User: The target is a DUF4258 domain-containing protein from Archaea: MEFVNKFNRNIRLTNERWKHITDTHPELQNLLNELGGALKEPEIVKNSVNNEDVVLFYRFYEHIYKGKYMCVVVKLNDELIITAYITDRIKRGEVVWKKN

The starting binder is: QLRLSRRLKRVIFNLFYTFLLRRRRGGSSSAAFDKKDFYAVVSDILSSNGRKASEEDLEALYESFKRFIEERERRRRQ

Co-folded model of the target and the binder:
Amino acid sequence: MEFVNKFNRNIRLTNERWKHITDTHPELQNLLNELGGALKEPEIVKNSVNNEDVVLFYRFYEHIYKGKYMCVVVKLNDELIITAYITDRIKRGEVVWKKN
Amino acid sequence: QLRLSRRLKRVIFNLFYTFLLRRRRGGSSSAAFDKKDFYAVVSDILSSNGRKASEEDLEALYESFKRFIEERERRRRQ
């Protein structure tokens, strides 16, 4: 699968990565559209403090557990979604892009 | 003069470098790298961070990106 992100770049979601994500975060099985939405229309994009090649795309969804963030973790050099999860927290890190 | 953190500049360059690698490996001309696309995406990133960039600033950043590409290609051949 491929998604177009906020920066108009194609990002891959491989079958192996999707299986990993759904095995570790079963609640995401029905949230593929929300995952794509977080890439295309994020509220904030951050660079990982631990890995300069990793960025995190965050989008808030009112219908996910009465309001949580979708976080999609992308490795830029591979154009790959490496994981995704639901969270209350936006991690520390340099802001790459944020919505007004 | 435009001042960018090292990390932000690296993220910007990697957004475009991986696109170029994909195009070259495919042997395709389907997605030519467009300087206008670079300017548009970079301007959006800078604007979201409260920065305004002159055309001169964007040109200088584009030239820096070309050097970044050249260095990455040199390392790949070694």

Where do they meet?

Advisor: The binder's first two helices lie against target strands and loops and a short helical turn. The site mixes nonpolar side chains (Phe7, Leu76, Val96, Trp97) with charged ones (Lys6, Arg9, Glu52, Asp53, Glu79). All structures and binding effects here are model predictions, and experiments might disagree.

User: State whether editing the binder's threonine 18 to histidine is favourable or unfavourable for binding.

Advisor: Favourable, by prediction, so it enters the working design. In the first helix, Thr18 touches target Asn77 and hydrogen-bonds to Glu79. His18 still rests against Glu79 but bonds to Asn77's backbone, which its longer reach may allow.

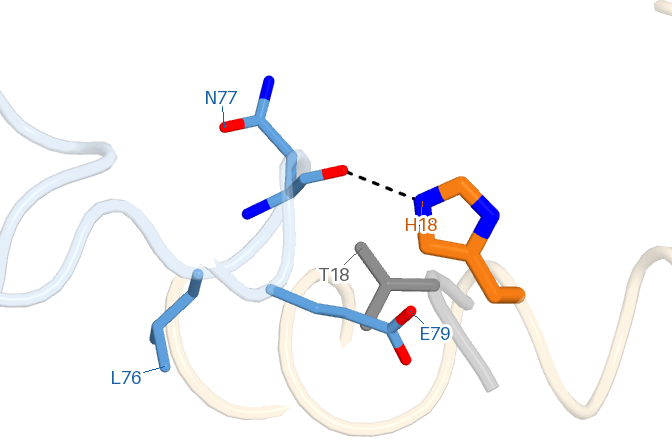
Threonine 18 to histidine near target Leu76, Asn77 and Glu79, with the old side chain gray, the new orange and the target blue. Here and below, any dashes link polar atoms that lie close in one sampled model; the text follows the consensus of the predictions, so the two can differ.

User: Should I expect aspartate 57 to glutamate to leave binding intact, or change it?

Advisor: Leave it intact, the model suggests, and the working design keeps Asp57. Neither acid makes lasting target contact from the third helix. A salt bridge appears between binder Arg22 and target Glu79, without evident benefit.

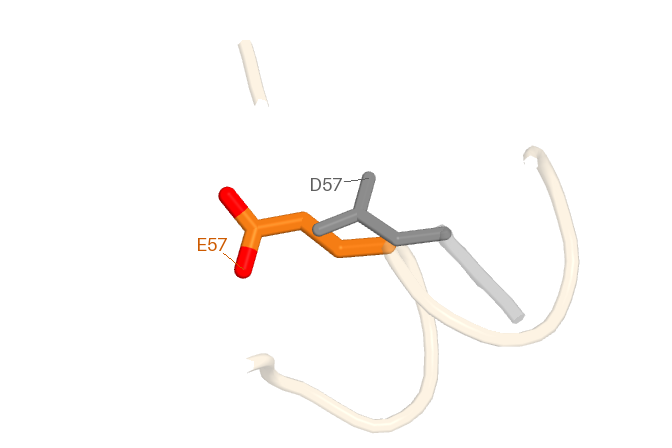
Aspartate 57 to glutamate, with no target residue close enough to draw.

User: In your opinion, does tyrosine 39 to alanine push affinity up or down?

Advisor: Up, as computed, and Ala39 joins the working design. Neither residue at this second-helix position steadily touches the target. The Arg22 bridge to target Glu79 appears again, but it also accompanied the neutral Glu57 design, so the contacts leave this gain unexplained.

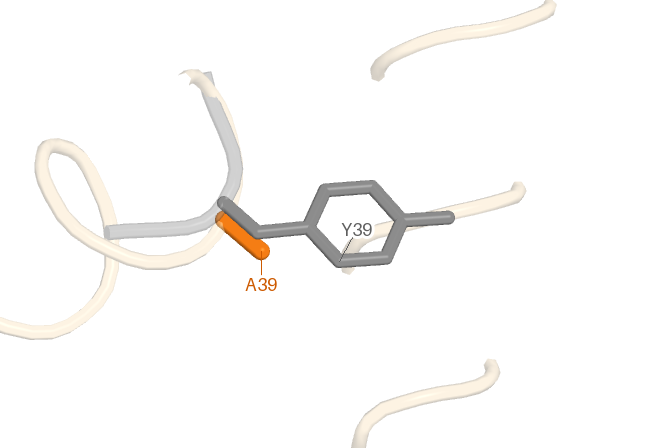
Tyrosine 39 to alanine, with no target residue close enough to draw.

User: Would you expect asparagine 14 to leucine to loosen the binder's hold?

Advisor: Yes, the predicted hold loosens, so Asn14 stays. From the first helix it hydrogen-bonds to target Asp53 and touches Leu76. Leucine touches both, plus Asn77, but cannot form that bond. A greasy group probably makes a poor neighbour for the acid.

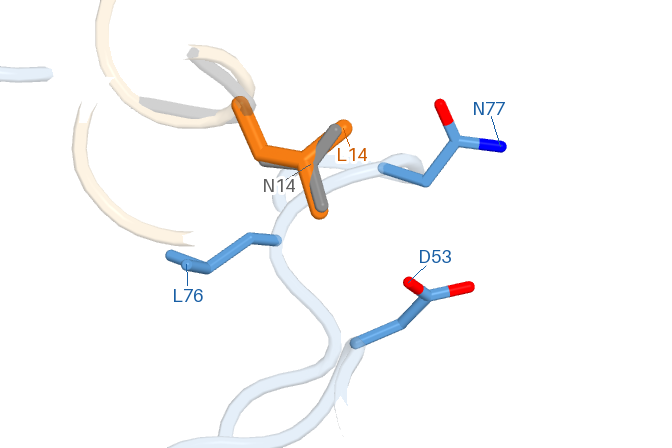
Asparagine 14 to leucine beside target Asp53, Leu76 and Asn77.

User: Is binding worse or better with aspartate 37 to proline?

Advisor: Worse in the model, and the edit is dropped. Asp37, in the second helix, pairs with target Arg9, whereas proline has no stable contact. Binder Arg22's bridge to Glu79 also goes. Losing the charge likely hurts, and proline may disturb the helix.

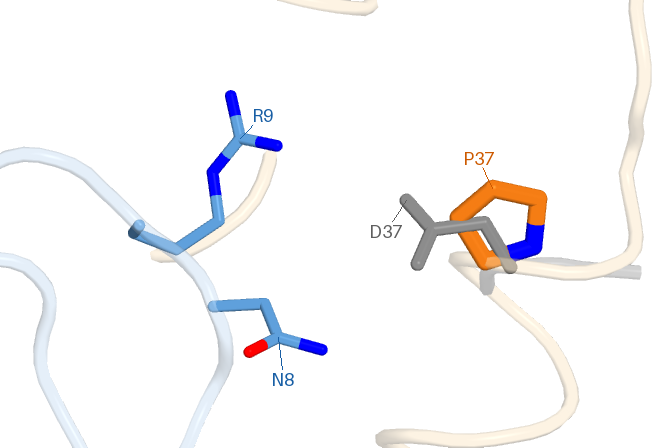
Aspartate 37 to proline near target Asn8 and Arg9.

User: Is valine 11 to phenylalanine favourable or unfavourable?

Advisor: Strongly unfavourable, by prediction, so Val11 remains. It nestles from the first helix against target Asn47, Val55 and Val96. The ring trades Asn47 for Phe7 and Leu76, while binder Ser5 loses its bond to Glu94 and binder Arg7 its bonds to the Ser48 and Val49 backbone. The bulk seems to displace its neighbours.

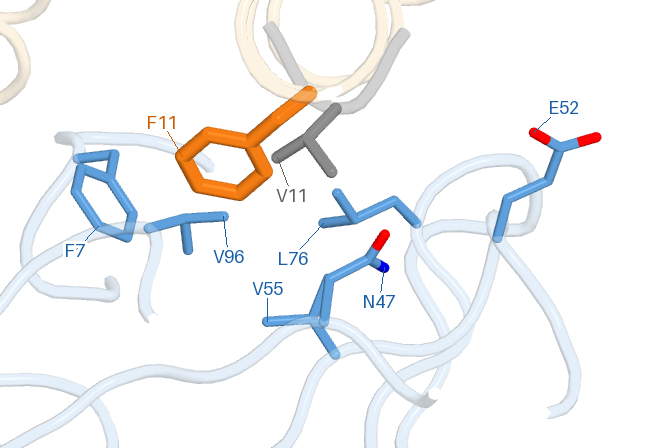
Valine 11 to phenylalanine among target Phe7, Asn47, Val55, Leu76 and Val96.

User: Does aspartate 44 to asparagine leave binding intact, or change it?

Advisor: The model changes it greatly for the worse, so Asp44 is kept. This second-helix acid forms a salt bridge with target Lys6 and a hydrogen bond with Trp97. With asparagine, the binder has no reliable placement. The shapes are similar, which suggests the negative charge matters.

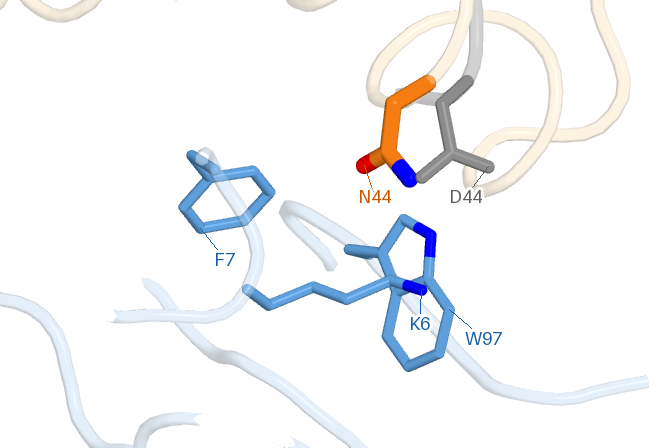
Aspartate 44 to asparagine, overlaid on the earlier design's pose, near target Lys6, Phe7 and Trp97.

User: Which way does leucine 15 to methionine push affinity?

Advisor: Neither direction, going by the prediction, and Leu15 stays. Both side chains reach from the first helix to target Phe7 and Leu76. Flexible, nonpolar methionine apparently fills the same space about as well.

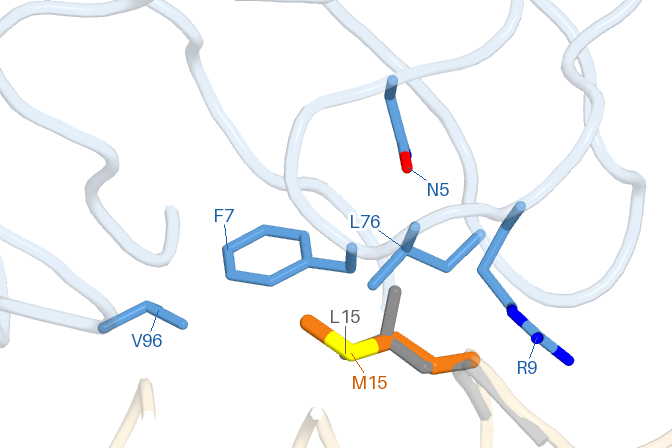
Leucine 15 to methionine near target Phe7, Arg9, Leu76 and Val96.

User: Would serine 48 to valine loosen the hold?

Advisor: Yes, the computed hold is far looser, and the edit is discarded. The binder's Ser48, in the second helix, lies against target Trp97 and Lys98 and hydrogen-bonds to the Lys98 backbone. Valine yields no trustworthy arrangement of the complex. It lacks a hydroxyl, and its branching may crowd the strand.

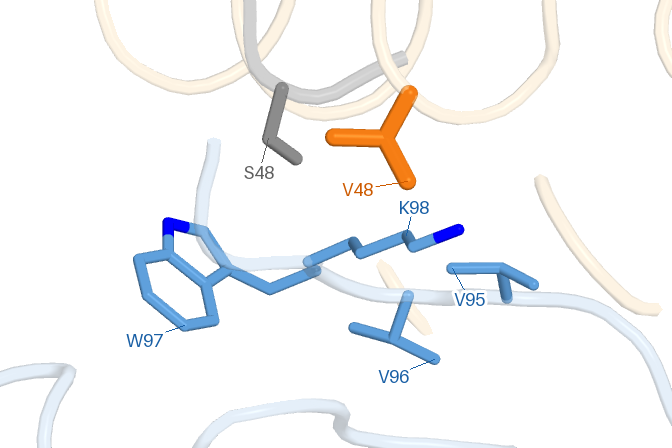
Serine 48 to valine beside target Val95, Val96, Trp97 and Lys98.

User: Is binding worse or better with arginine 22 to isoleucine?

Advisor: Much worse, as modelled, so Arg22 stays. Its salt bridge from the first helix to target Glu79 vanishes, and isoleucine finds no lasting partner. Binder Arg10 also loses Asp53, and Val11 loses Val55. The long, positive side chain plausibly anchors this end of the helix.

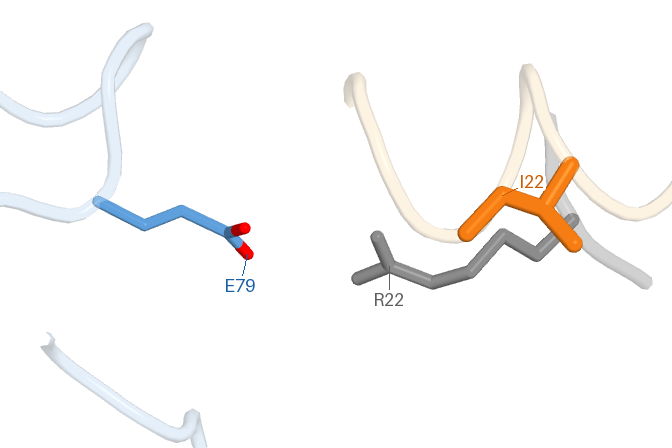
Arginine 22 to isoleucine near target Glu79.

User: State whether arginine 7 to tyrosine is favourable or unfavourable.

Advisor: It is predicted to be very unfavourable and is not adopted. Early in the first helix, Arg7 hydrogen-bonds to target Asn47 and the backbone of target Ser48 and Val49, and touches Glu52. Tyrosine instead meets Glu94 and bonds to Val95's backbone. Its hydroxyl probably cannot replace arginine's several donors and positive charge.

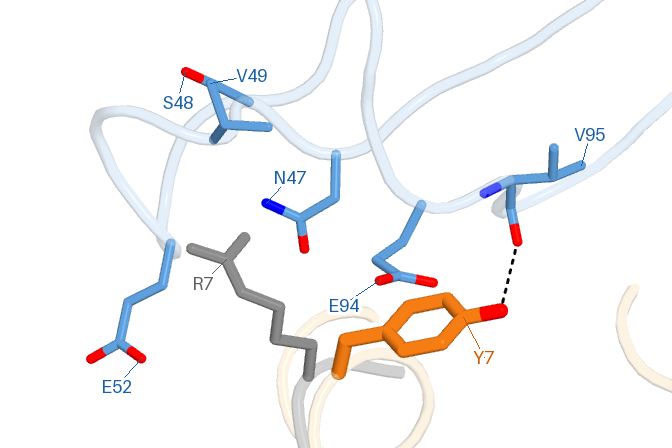
Arginine 7 to tyrosine among target Asn47, Ser48, Val49, Glu52, Glu94 and Val95.

User: Should I expect asparagine 14 to threonine to leave binding intact?

Advisor: No, expect a large change for the worse, so Asn14 stays. Threonine touches target Leu76 and Asn77 but, like leucine, makes no bond to Asp53. Binder Arg10 loses its bridge to that acid too. Polarity alone seems insufficient, and asparagine's reach and shape may matter.

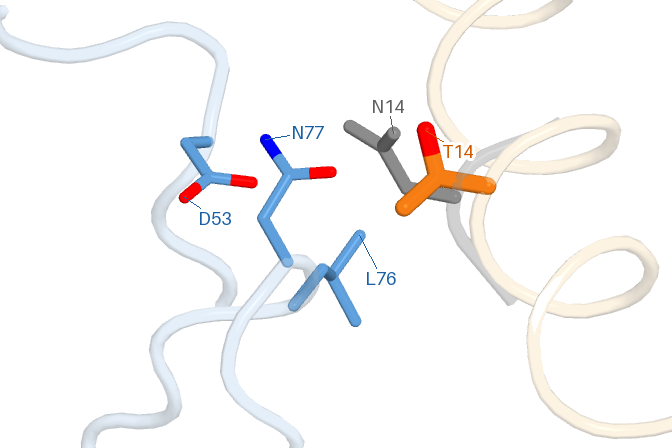
Asparagine 14 to threonine beside target Asp53, Leu76 and Asn77.

User: Does isoleucine 45 to methionine send affinity up or down?

Advisor: Sharply down in the prediction, so Ile45 is retained. It presses on target Phe7 from the second helix. Methionine keeps that contact and adds Val96, while binder Asp44 no longer rests on Trp97. Isoleucine's stiffer shape may fit better, though the contacts hardly explain so large a drop.

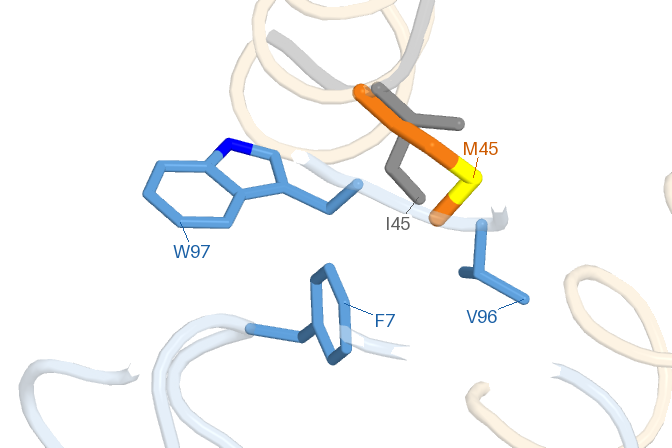
Isoleucine 45 to methionine near target Phe7, Val96 and Trp97.

User: Would you expect valine 11 to tryptophan to loosen the hold?

Advisor: Yes, the modelled hold loosens greatly, and Val11 stays. Like phenylalanine, tryptophan gives up target Asn47 and reaches Phe7 and Leu76. Binder Arg7 loses its bond to Val49's backbone, and Arg10 its bridge to Asp53. Both rings appear too big here.

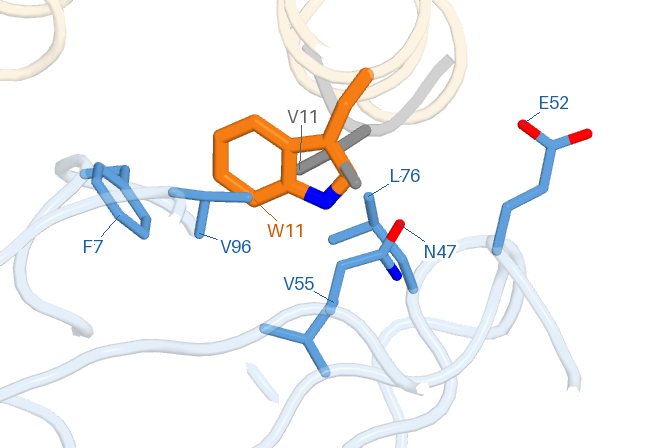
Valine 11 to tryptophan among target Phe7, Asn47, Val55, Leu76 and Val96.

User: Is binding worse or better with leucine 15 to phenylalanine?

Advisor: Far worse, as computed, so Leu15 remains. Leucine sits against target Phe7 and Leu76, but with phenylalanine the model cannot place the binder with confidence. Since methionine is tolerated, the rigid ring is probably too bulky.

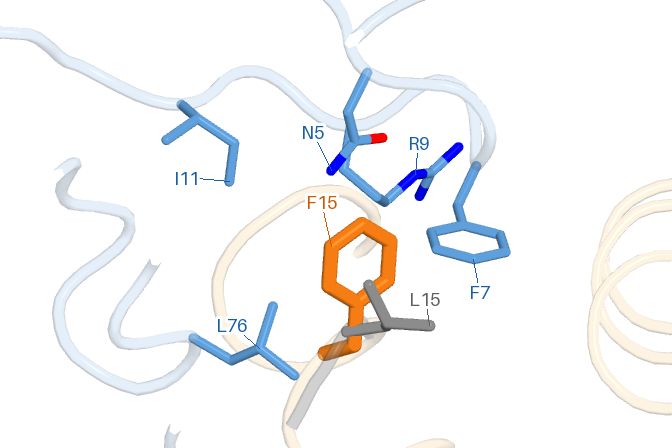
Leucine 15 to phenylalanine, overlaid on the earlier design's pose, near target Phe7, Arg9 and Leu76.

User: Is histidine 18 to arginine favourable or unfavourable?

Advisor: Favourable, the model says, and Arg18 enters the working design. It keeps histidine's bond to the target's Asn77 backbone and its contact with Glu79. Positive charge may suit this acidic patch, though Arg18 forms no salt bridge. The gain comes despite binder Arg10 and Asn14 losing their links to Asp53, and Val11 losing Val55.

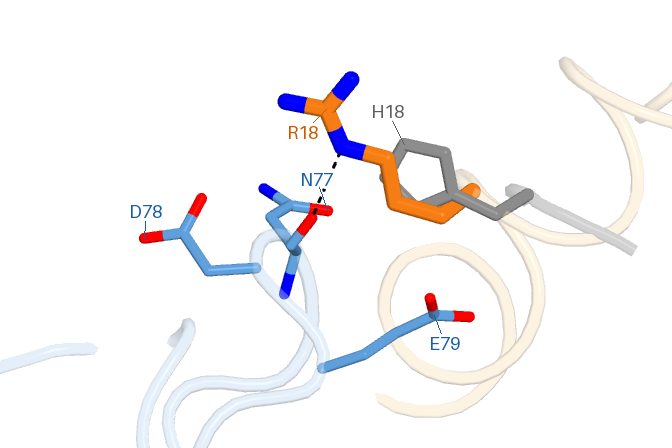
Histidine 18 to arginine beside target Asn77, Asp78 and Glu79.

User: Which design is best overall, and what does this target want?

Advisor: The best carries Arg18 and Ala39, with a confidently modelled interface and far better predicted binding than the start: QLRLSRRLKRVIFNLFYRFLLRRRRGGSSSAAFDKKDFAAVVSDILSSNGRKASEEDLEALYESFKRFIEERERRRRQ

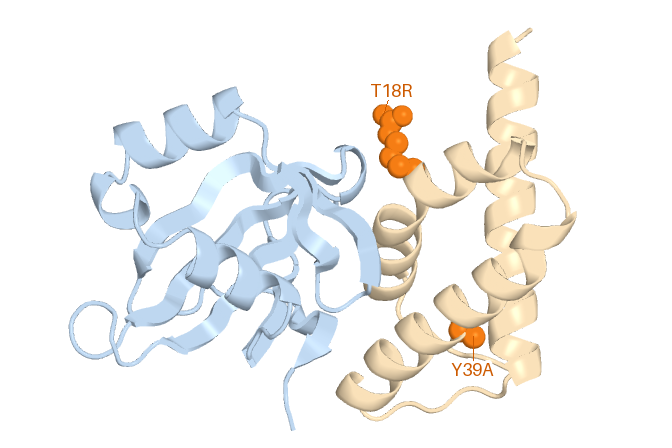
The final complex, target pale blue and binder pale orange, with side chains that differ from the start as orange spheres.

The predictions favor modestly sized nonpolar side chains against target Phe7, Leu76 and Val96: binder Val11, Ile45, and leucine or methionine at 15. Around them, they favor binder Arg7 by target Asn47 and Glu52, Arg18 and Arg22 by Glu79, Asp37 opposite Arg9, Asp44 by Lys6 and Trp97, and a small hydroxyl at 48 for the Lys98 backbone. Asparagine is preferred at 14, although its bond to Asp53 appears dispensable. Away from the interface, alanine is favored at 39 for unclear reasons.

They argue against rings at binder positions 11 and 15, methionine at 45, and removing the charge at 7, 22, 37 or 44. Touching more of the target does not by itself improve predicted binding.